# Nanobody changes against a class I SAM-dependent methyltransferase

The target was a class I SAM-dependent methyltransferase from Gammaproteobacteria: MAQQTNVAKFFEQWEIYQSVIVNNYMFHSEIVDIVTNEIDRFESLSILDLGCGDAYVVGKSITGDKKVDYHGVDISNASLQFARENLQGINGAATLINNDFVAELENIHRAFDIIISGYTLHHLEAEDKKRFFSSVAGVLAERGVFIFYDIEKEPKETPADFNERCCNIVANRWVSLGKKGTENTTTHMKESDKPETEAFHREGMKKAGLSAIRKVFRDKDDRYSVYIAERN

Starting nanobody, numbered sequentially rather than by an antibody scheme: DVQLVESGGGLVQAGGSLGLSCAASGTISKYNAMGWYRQAPGKQREMVATSIGRGALEYADSAKGRFTISRDNAKNTVYLQMNSLKPEDTAVYYCNYLGITPTGKRGEYWGQGTQVTVSS

In silico complex, binder last:
Amino acid sequence: MAQQTNVAKFFEQWEIYQSVIVNNYMFHSEIVDIVTNEIDRFESLSILDLGCGDAYVVGKSITGDKKVDYHGVDISNASLQFARENLQGINGAATLINNDFVAELENIHRAFDIIISGYTLHHLEAEDKKRFFSSVAGVLAERGVFIFYDIEKEPKETPADFNERCCNIVANRWVSLGKKGTENTTTHMKESDKPETEAFHREGMKKAGLSAIRKVFRDKDDRYSVYIAERN
Amino acid sequence: DVQLVESGGGLVQAGGSLGLSCAASGTISKYNAMGWYRQAPGKQREMVATSIGRGALEYADSAKGRFTISRDNAKNTVYLQMNSLKPEDTAVYYCNYLGITPTGKRGEYWGQGTQVTVSS
């Protein structure tokens, strides 16, 4: 039996990710519009992108001749190679850091105008999520904004109920994944996803010292939310 | 479709060096990896080195410290510099291309292989 390589494993997951993007299954188009609107408030800015992947969202959100000091953190060196390509034309600089984003965030000793965390927090335990929000508040510039998007369960759902409901949507409506992609995606969700409620997210951000917390997007099937918060 | 054109290979004495190259042409996807695999007689094909973007992603343990993968993205060409060659490096070396199409589907392509023979 031939050993499956790390590159093959990466591309199996990357195929799923690209299908999700192309088909807008997780509303990346709406998220890009929201991030673009926040970036457009600045003539120049610094961005911290936590769990950046290939920097798809931010790469699509930088318009015009904005001067951008971009910092992206991701555990996947392979994803960061693609991020470098996606950011190649920005006016400014891109710093890509291969590290765990929770660990890297605790080592940052400067402030950023926009901090983004997208579809990354749901893997953490609840206490680690609370610490994450506090760390974000600590590196957010005055007048800066935190953009947070992730899965978000309804108050009456258990995490298992939410994950099963989302798995059913994947199995029935994400047809481009095929059988193997669907199985891989739903297995990962059941094993790894730790959804929280709106109340949990708002309270965590509020206790961290973030303010003016706004939910600016909720999908029609009540699975994903986008928040914008400011520093106190 | 992607076509792979390999060059290099040949006979070299133990301790010597050899460079391989592989150029990809055709419909080259934005998201792709290129790499080198090898197959010795009677053995399974094994990874030697892989590259994503502009850098190395992974080396087999047997290649670390002796082999260097590099890539020229303008030419869509991957290189394998093999130094300190040993008789056990004797194998057919295959170029591999793995990409994601615009529709989000995986495509995998292989070169025809080039023989590397390391004499003692």

All structures were predicted, and every effect on binding was computed from the modelled interface rather than measured.

Step 1. With isoleucine in place of Arg106, in the nanobody's CDR3, predicted affinity rose. The arginine had formed salt bridges with the target's Glu12 and Glu15 and lain against its Phe11. Isoleucine gave up the salt bridges but packed against all three residues and kept the backbone hydrogen bond to Glu15. Elsewhere, binder Tyr31 lost a hydrogen bond to target Asp54. Compact nonpolar packing beside the phenylalanine was apparently worth more than charge pairing, and this design became the reference.

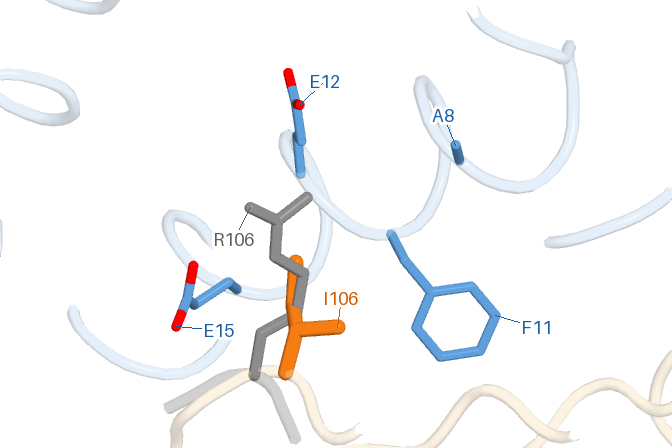
Isoleucine (orange) in place of Arg106 (gray), with target residues Ala8, Phe11, Glu12 and Glu15 in blue. Only one of the repeated predictions is pictured each time, with dashes for its possible hydrogen bonds; the description keeps to bonds found in a majority of the models.

Step 2. Alanine in place of Arg54 and glutamine in place of Gly55, both in CDR2, left computed binding about level. The arginine's salt bridge to target Glu85 and its backbone hydrogen bond to target Gln81 disappeared. The new glutamine packed against target Asn77 and Gln81, where glycine had made only a glancing contact. The loss and the gain may have cancelled, and neither change was kept.

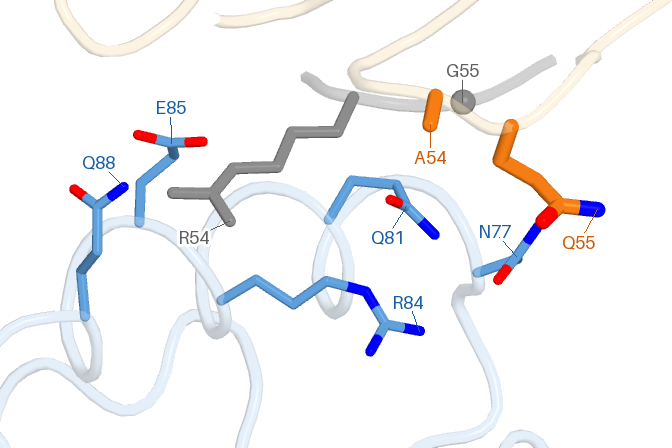
Alanine in place of Arg54 and glutamine in place of Gly55, near target Asn77, Gln81 and Glu85.

Step 3. Tryptophan in place of both Ala33 in CDR1 and Gly53 in CDR2 gave a far poorer predicted binder. The alanine had rested on target Phe11, and the glycine had just grazed target Gln81 and Phe82. The variant could not be placed reliably on the target, so its contacts were unknown. Crowding was a plausible cause, since two very small residues had become the largest. Both changes were dropped.

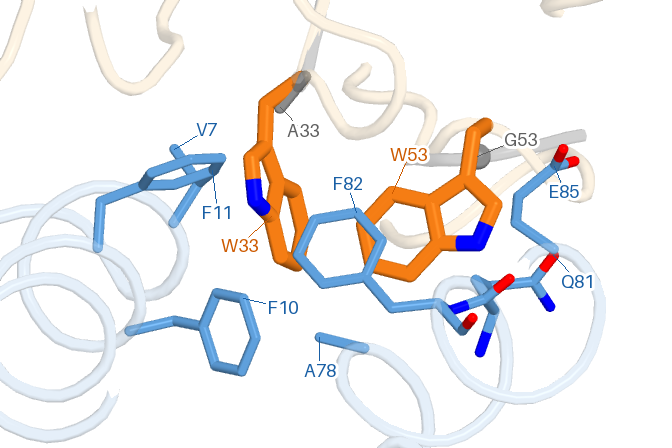
Tryptophans in place of Ala33 and Gly53, overlaid on the reference pose beside target Phe11, Gln81 and Phe82.

Step 4. Predicted affinity fell sharply with threonine in place of Lys30 in CDR1 and aspartate in place of Leu98 in CDR3. The lysine had hydrogen-bonded to target Asn86, while the leucine had covered target Val7 and Phe11. No dependable binding mode emerged. Burying a carboxylate against those nonpolar residues would probably be costly, although the effects of the two changes could not be separated. The reference stood.

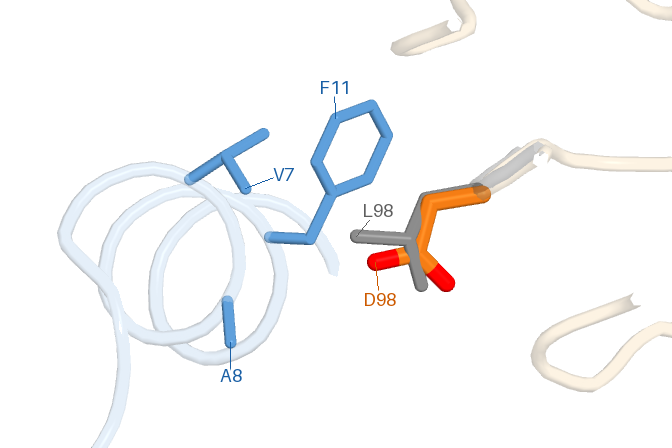
Aspartate in place of Leu98, laid onto the reference pose with target Val7, Ala8 and Phe11.

Step 5. Phenylalanine in place of Leu98, together with isoleucine in place of Gly99, was computed to be strongly unfavorable. These CDR3 neighbors had both met target Phe11, the leucine closely and the glycine only faintly. The variant's position on the target was uncertain, and it was set aside. Both new residues were nonpolar, so the trouble may have been excess bulk or the loss of a loop shape that needed glycine.

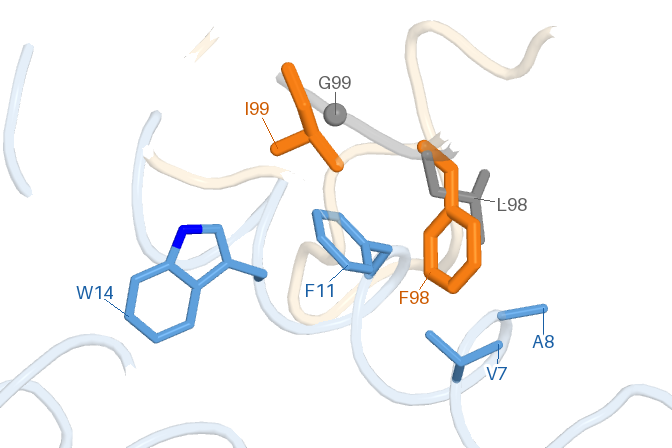
Phenylalanine in place of Leu98 and isoleucine in place of Gly99, overlaid on the reference pose near target Val7, Phe11 and Trp14.

Step 6. Computed binding went up with serine in place of Glu58 in CDR2 and alanine in place of Gly104 in CDR3. The glutamate had packed against and hydrogen-bonded to target Asn6, whereas serine made no lasting contact. The glycine had only brushed target Glu15, but alanine settled against target Gln18 and Ser19. Binder Tyr31 also regained its hydrogen bond to target Asp54, and binder Ala56 came to rest on target Ala78. The added methyl at 104 may have filled a small gap, though neither change was tested alone. Both went into the new reference.

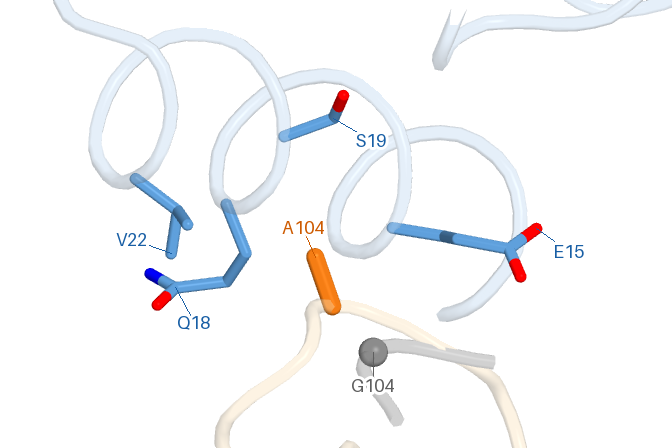
Alanine in place of Gly104, with target Glu15, Gln18, Ser19 and Val22.

Step 7. Leucine in place of Ala104 made a poorer predicted binder. The longer side chain reached target Val22 but left target Gln18 and Ser19. Binder Tyr31 and Ile100 also lost their packing against Gln18, and the tyrosine's hydrogen bond to target Asp54 broke. New contacts, from binder Lys30 to target Glu85 and from Ile100 to target Trp14, did not compensate. Leucine seemed too large to preserve the fit around Gln18, and alanine stayed.

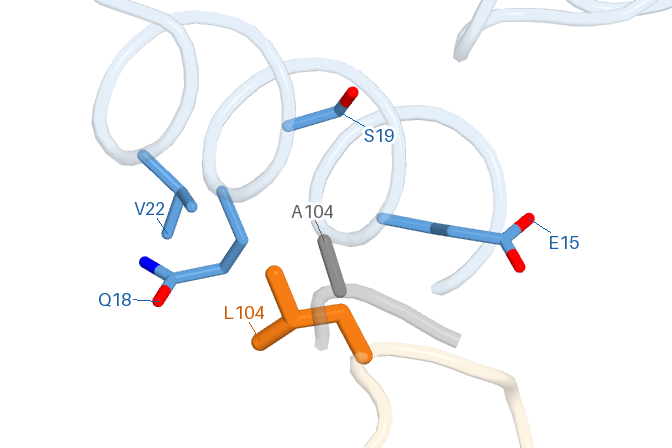
Leucine in place of Ala104, with target Glu15, Gln18, Ser19 and Val22.

Step 8. Tryptophan in place of Gly53, this time alone, sent computed binding down steeply. The glycine had sat just within reach of target Gln81 and Phe82, and the variant yielded no trustworthy complex. There was probably no room for an indole ring, or else the loop relied on glycine's backbone freedom. This change, which was not kept, could have accounted for step 3 by itself, leaving the effect of tryptophan at binder position 33 unresolved.

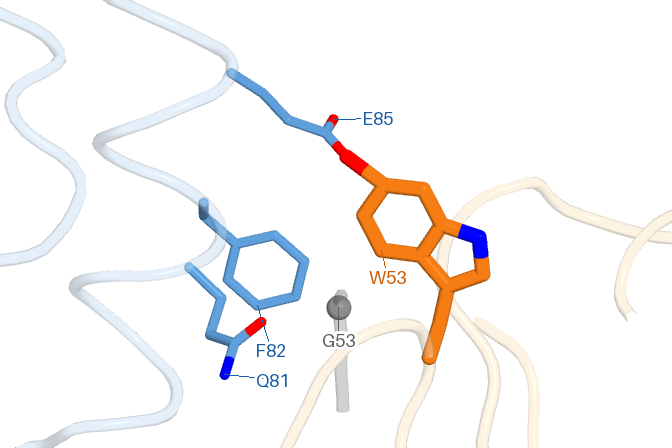
Tryptophan in place of Gly53, beside target Gln81, Phe82 and Glu85.

Step 9. Asparagine in place of Lys105, in CDR3, was computed to be highly unfavorable. In the reference the lysine only skimmed target Glu15, although in the starting design it had hydrogen-bonded to the backbone of target Ser176. The variant had no well-defined placement, and such sparse contacts did not explain so large an effect. The lysine's reach, or its positive charge near the target's glutamates, may have mattered. Lys105 was retained.

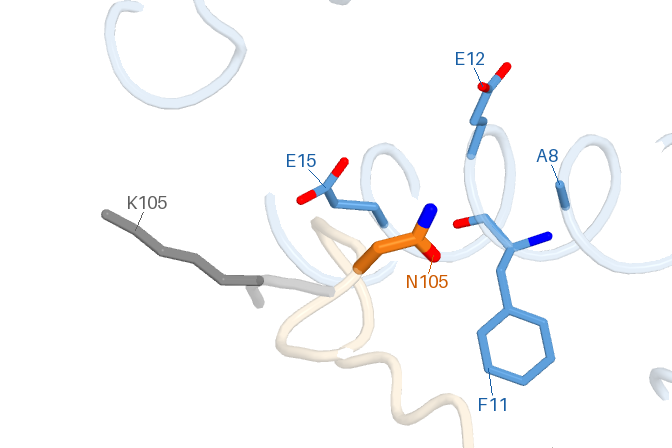
Asparagine in place of Lys105, superimposed on the reference pose with target Phe11, Glu12 and Glu15.

Step 10. With alanine in place of Tyr31 in CDR1 and histidine in place of Ile106, predicted affinity fell a long way. The tyrosine had packed against target Trp14, Gln18 and Phe82 and hydrogen-bonded to target Asp54 and Asn86. Alanine could hardly span those residues, and histidine put a polar ring where isoleucine had met target Phe11. Either change could have been responsible, and the predicted complex was too uncertain to tell. Neither was carried forward.

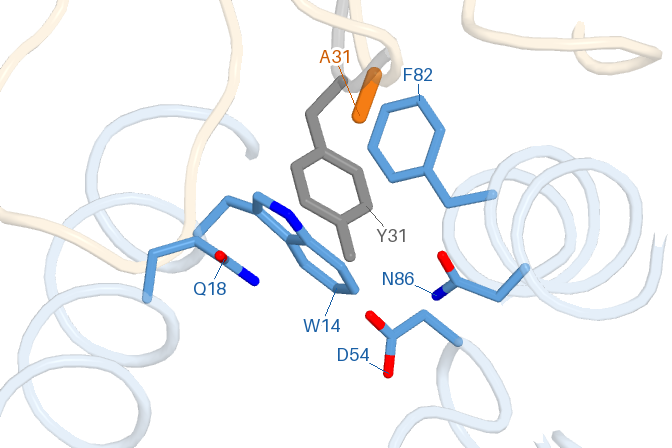
Alanine in place of Tyr31, laid onto the reference pose among target Trp14, Gln18, Asp54, Phe82 and Asn86.

Step 11. Computed binding went down with threonine in place of Ile100, in CDR3. Isoleucine had stretched across Phe11, Glu15 and Gln18 on the target's helical surface, but threonine reached only Phe11. Binder Tyr31 again lost its hydrogen bond to target Asp54. Because both side chains branch at the beta carbon, the result suggested that isoleucine's extra length and nonpolar surface were what counted. The reference kept Ile100.

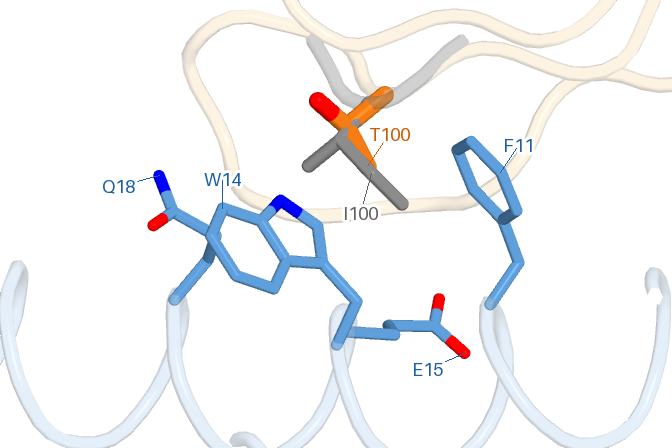
Threonine in place of Ile100, with target Phe11, Trp14, Glu15 and Gln18.

Step 12. Serine in place of Arg54 and threonine in place of Leu98 produced a much poorer predicted binder. In this reference the arginine made only marginal contact with target Gln81 and Arg84, while the leucine lay against target Phe11. No convincing arrangement was found for the variant, and it was discarded. Since the arginine had been removed without net cost in step 2, the shorter, more polar residue at 98 was the likelier cause.

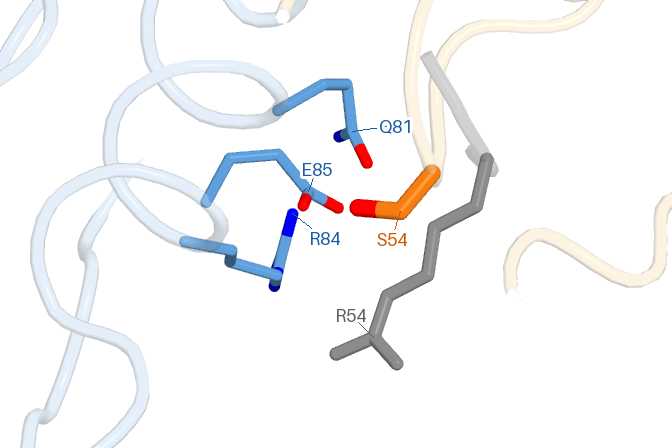
Serine in place of Arg54, overlaid on the reference pose near target Gln81, Arg84 and Glu85.

Step 13. The pairing of proline in place of Gly53 with aspartate in place of Ile106 was computed to be very unfavorable. The variant's contacts could not be established, but each change had a plausible cost. Proline would restrict the backbone next to target Gln81 and Phe82. Aspartate would trade nonpolar packing on target Phe11 for a negative charge beside target Glu12 and Glu15. The reference was unchanged.

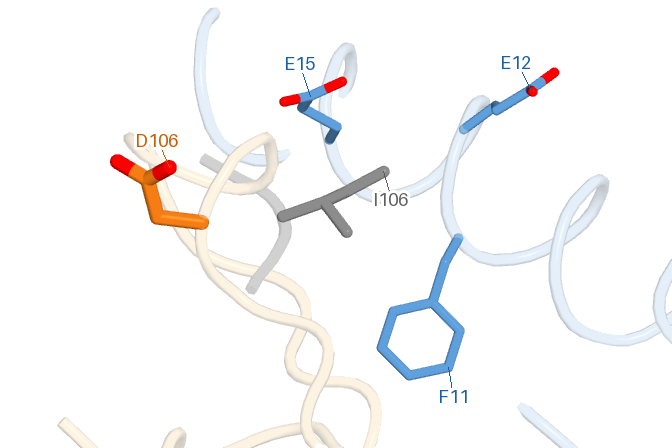
Aspartate in place of Ile106, superimposed on the reference pose with target Phe11, Glu12 and Glu15.

Step 14. Predicted affinity fell heavily with serine in place of Tyr31 and lysine in place of Ile106. The model gave no clear binding position. Serine retained a hydroxyl but lacked the ring that had lain against target Trp14 and Phe82. Lysine could in principle pair with the target glutamates that isoleucine had contacted, but any such attraction was apparently insufficient. Both changes were left behind.

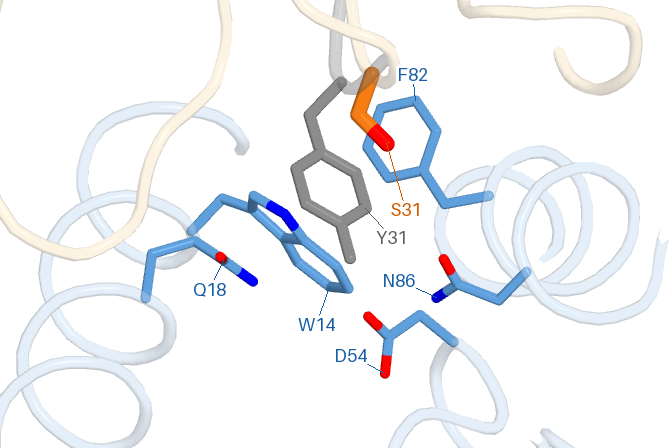
Serine in place of Tyr31, laid onto the reference pose with target Trp14, Gln18, Asp54, Phe82 and Asn86.

Step 15. Serine in place of Tyr31, now with arginine in place of Ile106, also gave a far poorer predicted binder. It too lacked a reliable placement and was not kept. Arginine at 106 had been compatible with a defined interface in the starting design, where it paired with target Glu12 and Glu15. That pointed to the missing tyrosine as the larger problem, although reversing step 1 probably contributed.

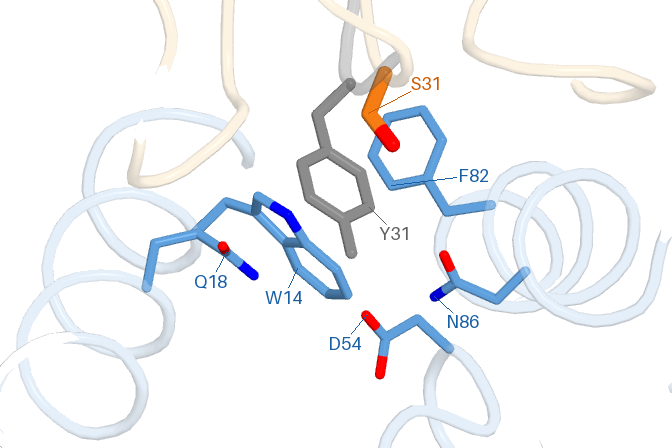
Serine in place of Tyr31, overlaid on the reference pose amid target Trp14, Gln18, Asp54, Phe82 and Asn86.

Step 16. Computed binding went far down with threonine in place of Ile52 in CDR2 and leucine in place of Ile106. Ile52 had occupied a nonpolar patch formed by target Val7, Phe10, Ala78 and Phe82, which a smaller, hydroxyl-bearing residue would probably fill poorly. Leucine looked the milder change, but its different branching could have disturbed the fit against target Phe11. With no dependable complex to inspect, the two effects remained entangled. The reference kept both isoleucines.

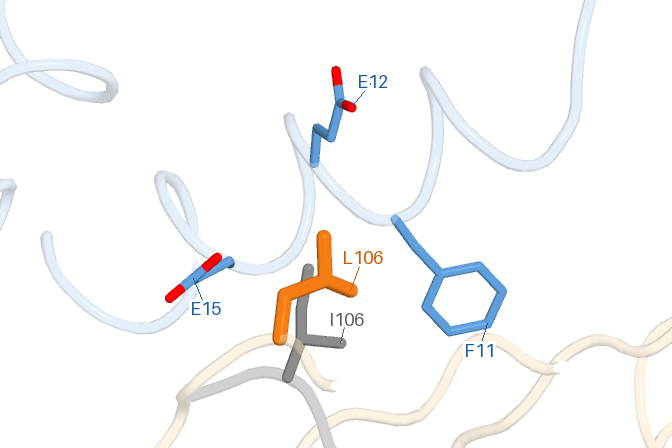
Leucine in place of Ile106, with target Phe11, Glu12 and Glu15.

Step 17. Proline in place of Arg54 in CDR2 and alanine in place of Gly107 in CDR3 made a better predicted binder. The contacts did not explain why. Arginine had lightly touched target Gln81 and Arg84, proline only grazed Gln81, and neither residue at 107 had a consistent target contact. Both changes limit backbone freedom and may have steadied the loops, though neither was isolated. Both were kept in the new reference.

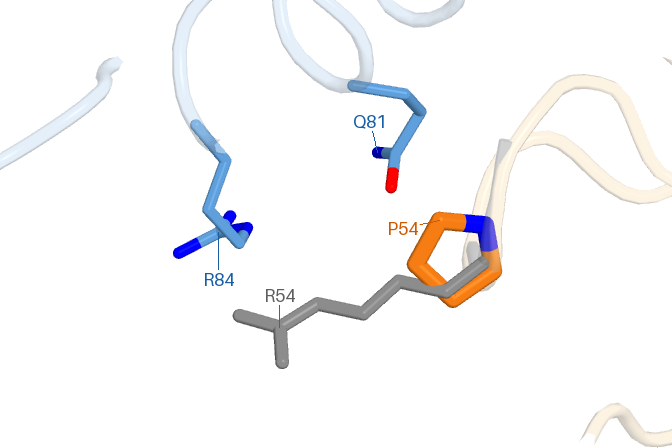
Proline in place of Arg54, beside target Gln81 and Arg84.

The design from step 17 was the best overall. It carried Pro54, Ser58, Ala104, Ile106 and Ala107, its interface was modelled with confidence, and its predicted affinity was far above that of the starting nanobody.

Final sequence: DVQLVESGGGLVQAGGSLGLSCAASGTISKYNAMGWYRQAPGKQREMVATSIGPGALSYADSAKGRFTISRDNAKNTVYLQMNSLKPEDTAVYYCNYLGITPTAKIAEYWGQGTQVTVSS

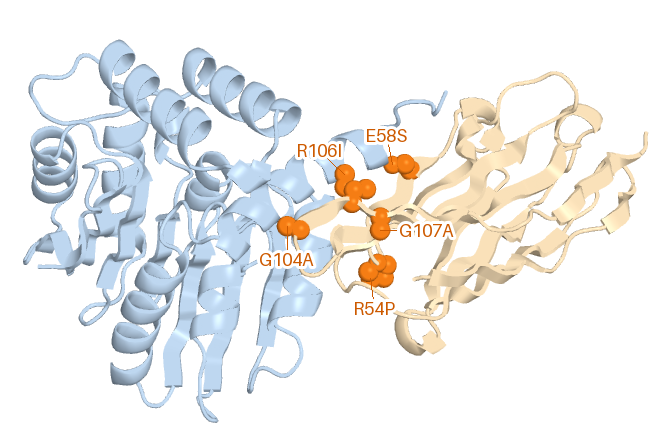
The whole final complex, with the target in pale blue, the binder in pale orange and the side chains that differ from the start as orange spheres.

The predictions favored a binder that surrounded the target's Phe11 with aliphatic side chains, supplied here by Ala33, Leu98, Ile100 and Ile106. Single changes supported isoleucine over threonine at 100 and over arginine at 106, despite the nearby target glutamates. Binder Ile52 extended this nonpolar surface to target Phe10 and Phe82, while binder Tyr31 combined aromatic packing with hydrogen bonds to target Asp54 and Asn86. The case for keeping Tyr31, Ile52 and Leu98 rested on their contacts and on paired changes.

Around that core, the predictions favored glycine at binder position 53, a residue as small as alanine at 104, and lysine at 105. The salt bridge from binder Arg54 and the hydrogen bond from binder Glu58 appeared dispensable, and proline at 54 with alanine at 107 was favorable as a pair. The changes to avoid, as modelled, were bulky side chains at 53 or 104, asparagine at 105, threonine at 100 and, less certainly, added bulk at 98 and 99, loss of the ring at 31, or short polar residues elsewhere in the nonpolar core.